Designing a nanobody against UPF0102 protein ENN08_02045

This site on ENN08_02045, a UPF0102 protein from Bacteroidota, sets charged and greasy side chains close together along a helix and its neighboring strand and loop. A binder has to cover the nonpolar patches without stranding the charges beside them. Every structure and outcome here comes from a computer model of the complex, not from measurement.

Target sequence, possibly a single domain: MAEHNELGKSGEQIAIEHLTNKGYKILETNWRAGRFEIDIIAQVNKQIIVAEVKTRTSNYLMEPEAAVTKDKRRMLIKAADIYVQRHNIDLEVRFDIISIVISKEEFRINHIEDAFYPMM

Starting nanobody: QVQLVESGGGVVQTGDSLMLSCTVSGHSLSTFIAGWFRQTPRKQREFVAAILWSGKVPIYGNSVKGRFTVSRDNAKNMVYLRMNSLKPEDTAVYFCAVTSNTDSVGVNPEEYDYWGQGTQVTVSS

Numbering runs sequentially along each chain, not by an antibody scheme. The binder's CDR2 lies against target I77, A80, D81 and the strand around V93, while its CDR3 meets target R74 and K78. Each mutant is built on and compared with the incumbent, the best design so far.

What happens when binder CDR2 takes S54->N and K56->W together? Prediction: a large loss. In the incumbent, S54 hydrogen-bonds to target D81, while K56 lies against target V84 and L91 and forms a salt bridge with D90. The mutant cannot be placed reliably. Both replacements add bulk, but this pair cannot show which is responsible.

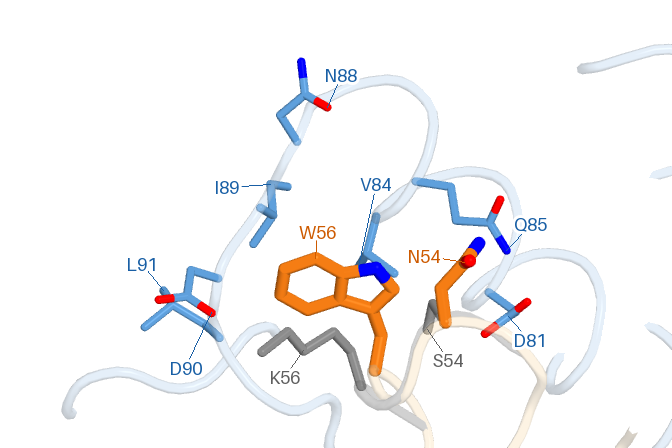
S54->N and K56->W laid onto the incumbent's pose near target D81, V84 and D90, with old side chains gray, new ones orange and target residues blue. Here and below, any dashes link polar atoms that lie close in one sampled model; only those that persist from model to model count as bonds in the text.

How does V105->Y in binder CDR3 fare? Prediction: it is expected to hurt. Valine nestles against target R74, I77 and K78, whereas tyrosine leaves the binder's position uncertain. The ring may be too large for that space.

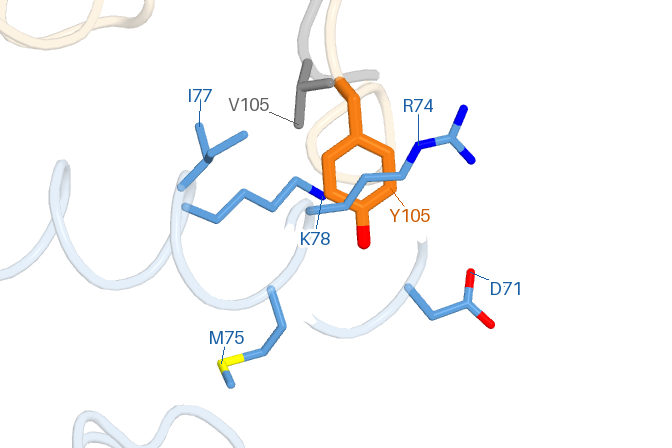
V105->Y beside target R74, I77 and K78.

What does K56->R do to the binder? Prediction: the expected loss is large. Arginine keeps the charge that lysine offers target D90, yet no dependable complex emerges. The contacts do not explain so strong a response to a conservative replacement.

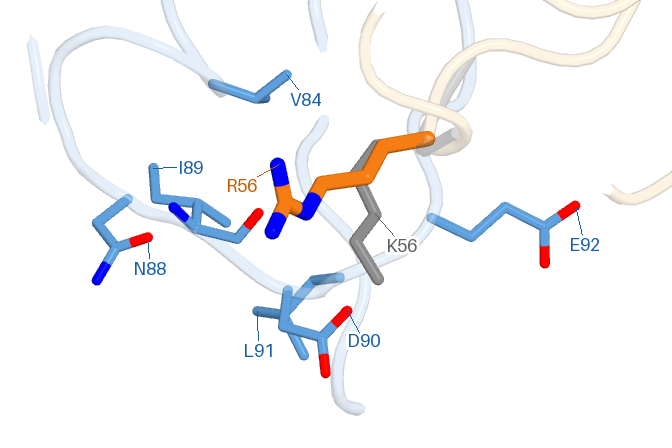
K56->R near target V84, D90 and L91.

What follows from E111->D in binder CDR3? Prediction: a loss. Glutamate forms a salt bridge with target R74, but aspartate, one carbon shorter, holds no lasting contact, probably for lack of reach. Binder K56 also loses touch with target L91.

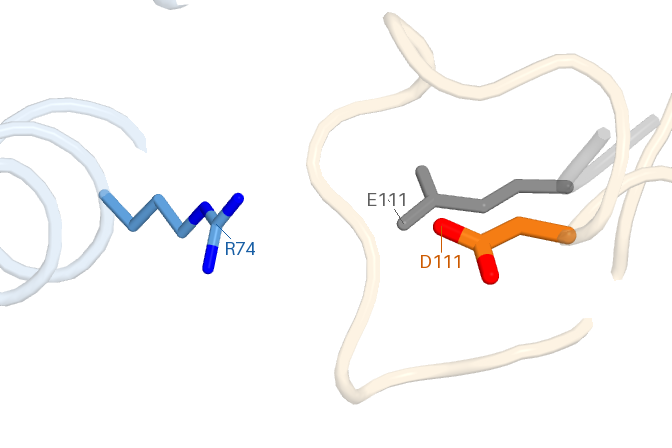
E111->D with target R74.

And V57->P in binder CDR2? Prediction: it is expected to hurt badly. Valine fits among target A80, D81, V93 and F95, a mostly nonpolar patch. With proline there is no trustworthy arrangement, perhaps because its ring alters both that fit and the backbone.

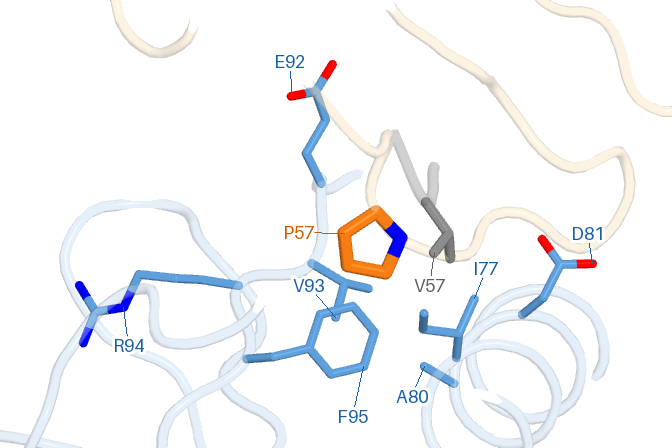
V57->P laid onto the incumbent's pose near target A80, V93 and F95.

What comes of T102->P in binder CDR3? Prediction: a gain, and this mutant becomes the incumbent. Threonine has a backbone hydrogen bond to target K78, which proline only grazes in this model. The contacts do not account for the benefit, though proline may stiffen the loop in a useful shape.

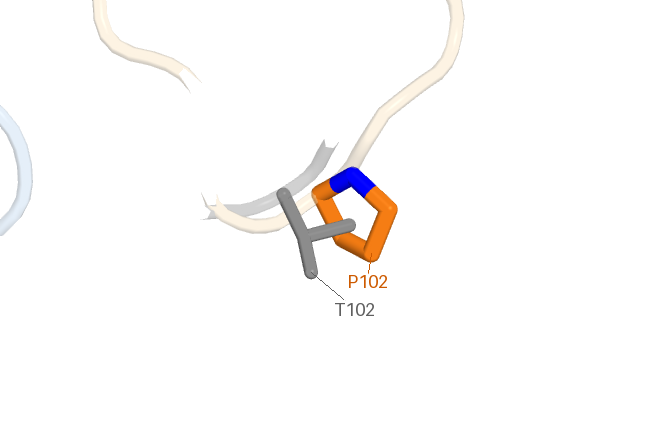
T102->P, with no target residue close enough to be drawn.

How do S104->A and N108->D act together in binder CDR3? Prediction: essentially no change, so neither is kept. Alanine, like serine, only brushes target R74 and K78. Aspartate forms salt bridges with target K70 and R74, where asparagine had no stable partner. New charge pairs need not bring a net benefit, possibly because exposed charges are already well served by water.

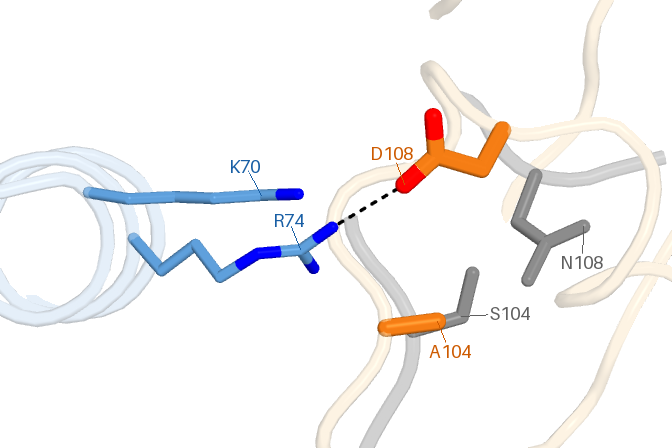
S104->A and N108->D near target K70 and R74.

What if the binder combines K56->R with D103->E in CDR3? Prediction: neither gain nor loss, and the incumbent stays. Arginine preserves lysine's packing and its backbone hydrogen bond with target V93, but not the salt bridge to D90. Glutamate keeps the backbone bond to target R74 and adds salt bridges with R35 and K78. Arginine is therefore tolerable in this setting, though D103->E and the inherited P102 are both possible reasons.

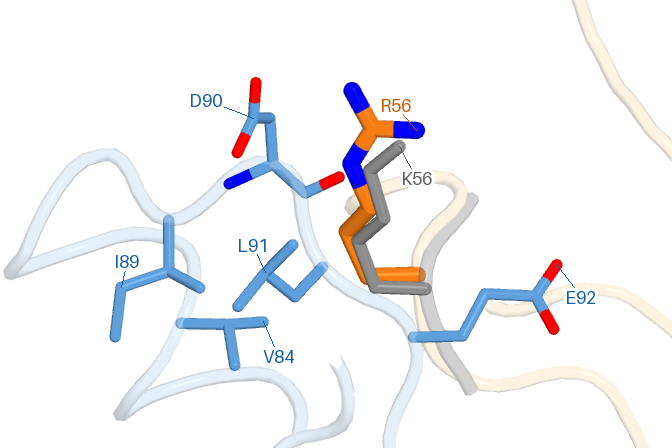
K56->R beside target V84, D90 and E92.

Where does S54->K leave the binder? Prediction: with a large loss. Serine hydrogen-bonds to target D81 through both side chain and backbone and rests against Q85. Lysine might seem a natural partner for an acid, but the complex becomes poorly defined, suggesting that fit matters more here than charge.

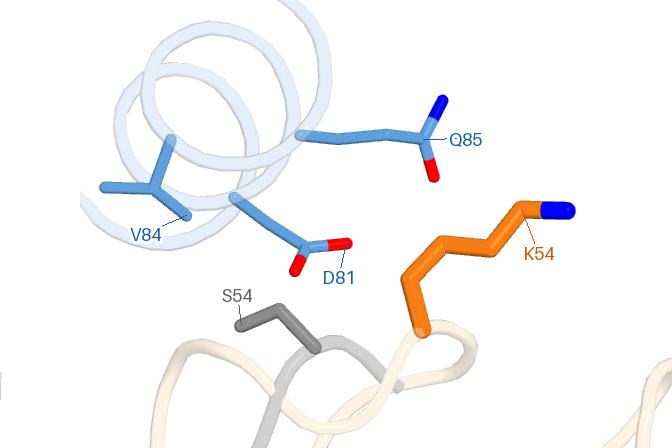
S54->K near target D81, V84 and Q85.

What is the effect of K56->M in the binder? Prediction: it is expected to help, and the mutant takes over as incumbent. Methionine gives up the salt bridge to target D90, keeps the backbone bond with V93 and the packing against V84, D90 and L91, and also reaches E92. A flexible, uncharged chain plausibly suits this partly greasy surface better.

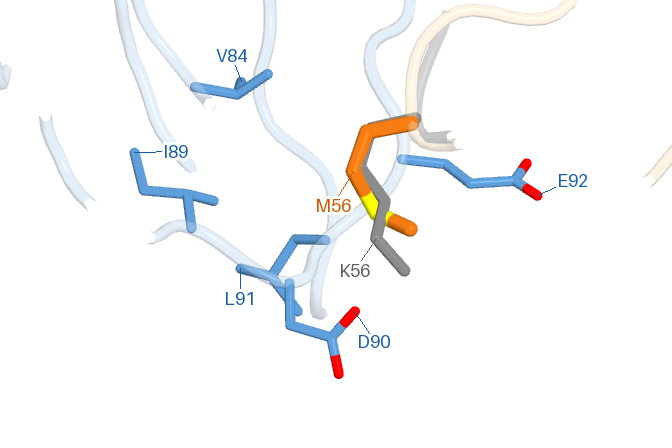
K56->M among target V84, D90, L91 and E92.

How does the binder respond to L52->F in CDR2 with P102->R? Prediction: the pair is expected to hurt greatly. Leucine touches target I77 and D81, phenylalanine only I77. Arginine makes a backbone bond to target K78 but brings positive charge near it. Binder W53 now meets target K78 and D81, while binder V105 loses K78 and framework K65 loses its bond to target F116. The interface seems to shift, and either replacement could be the cause.

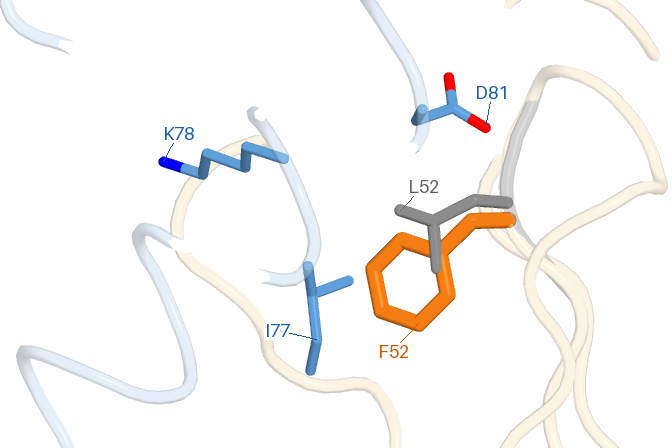
L52->F beside target I77, K78 and D81.

What about L52->N with W53->E in binder CDR2? Prediction: a large loss, with no convincing placement on the target. Asparagine takes away leucine's nonpolar cover for target I77, and glutamate puts an acid where tryptophan skimmed target D81 and Q85. Poorer packing and charge repulsion are both plausible and cannot be separated.

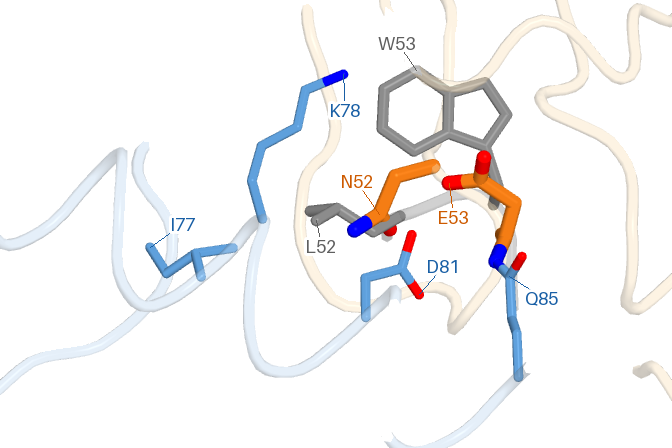
L52->N and W53->E near target I77, D81 and Q85.

What does the binder's S54->N do alone? Prediction: the loss is large. Serine's hydrogen bonds to target D81 give way to an unresolved complex. Asparagine can also donate hydrogen bonds, so, as with lysine, the likely trouble is size. This replacement could by itself explain the first mutant's result.

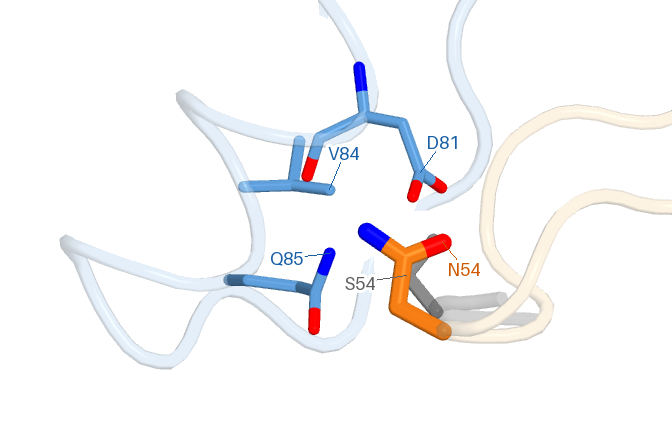
S54->N laid onto the incumbent's pose near target D81, V84 and Q85.

What results from pairing W53->P with N108->D in the binder? Prediction: a gain, making this the incumbent. Proline, like tryptophan, hardly meets target D81 and Q85, while aspartate adds a salt bridge to target R74. Binder I59 picks up target M120, and framework N62 bonds to the backbone of target P118. Binder K65 trades its hydrogen bonds to the backbone of target D114 and F116 for packing on Y117. Neither replacement can be credited alone.

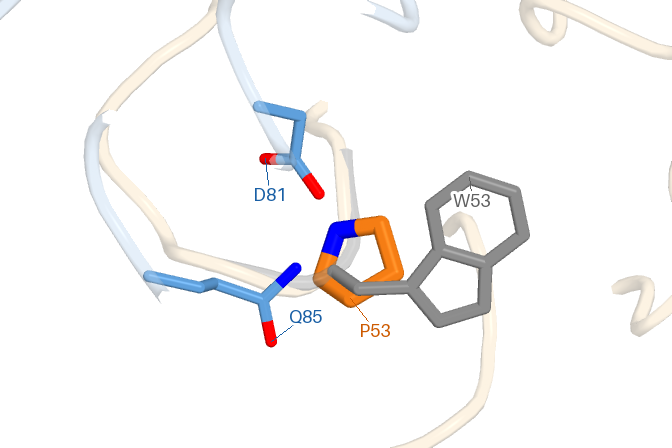
W53->P near target D81 and Q85.

How does P53->K in the binder compare? Prediction: about level, so proline stays. Position 53 goes from a glancing contact to a backbone hydrogen bond with target D81, while binder N62 loses its bond to target P118. Proline itself appears not to be essential here.

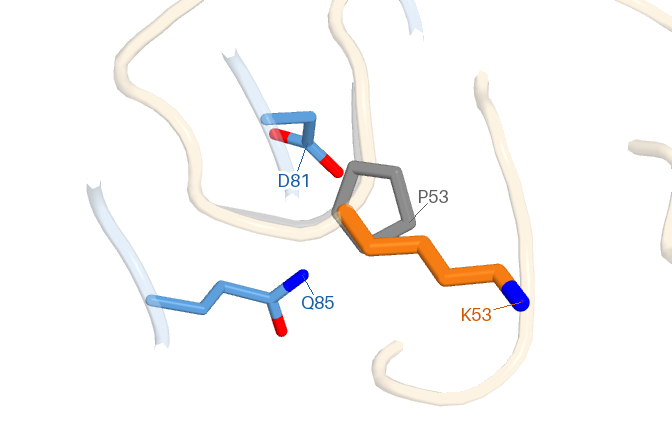
P53->K near target D81 and Q85.

The best design overall carries W53->P, K56->M, T102->P and N108->D. Its modelled interface is confident, and its predicted gain over the start is large.

Final nanobody: QVQLVESGGGVVQTGDSLMLSCTVSGHSLSTFIAGWFRQTPRKQREFVAAILPSGMVPIYGNSVKGRFTVSRDNAKNMVYLRMNSLKPEDTAVYFCAVTSNPDSVGVDPEEYDYWGQGTQVTVSS

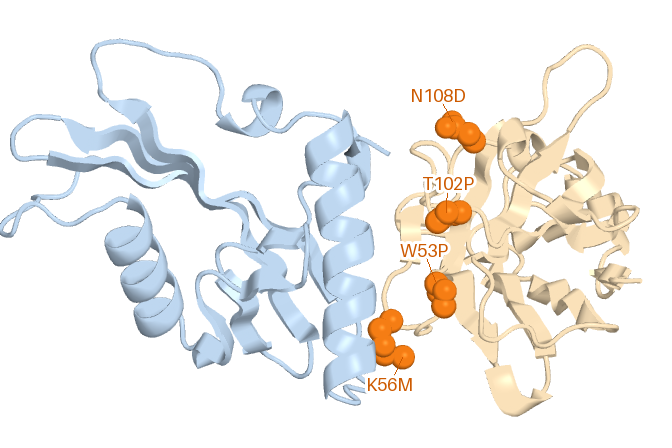
The whole final complex, with the target pale blue, the binder pale orange and side chains that differ from the start as orange spheres.

For this target, the predictions favor a closely fitted CDR2: leucine at binder 52 against target I77, a small serine at 54 bonding to D81, methionine at 56 along V84 and L91, and valine at 57 against A80, V93 and F95. Position 53 accepts proline or lysine. In CDR3 they favor proline at 102, compact valine at 105, and acids facing target R74, with glutamate's reach at 111 and aspartate at 108, the latter supported only in combination. They argue against larger side chains at binder 54, proline at 57, tyrosine at 105, a shorter acid at 111, and either tested pair that replaces L52.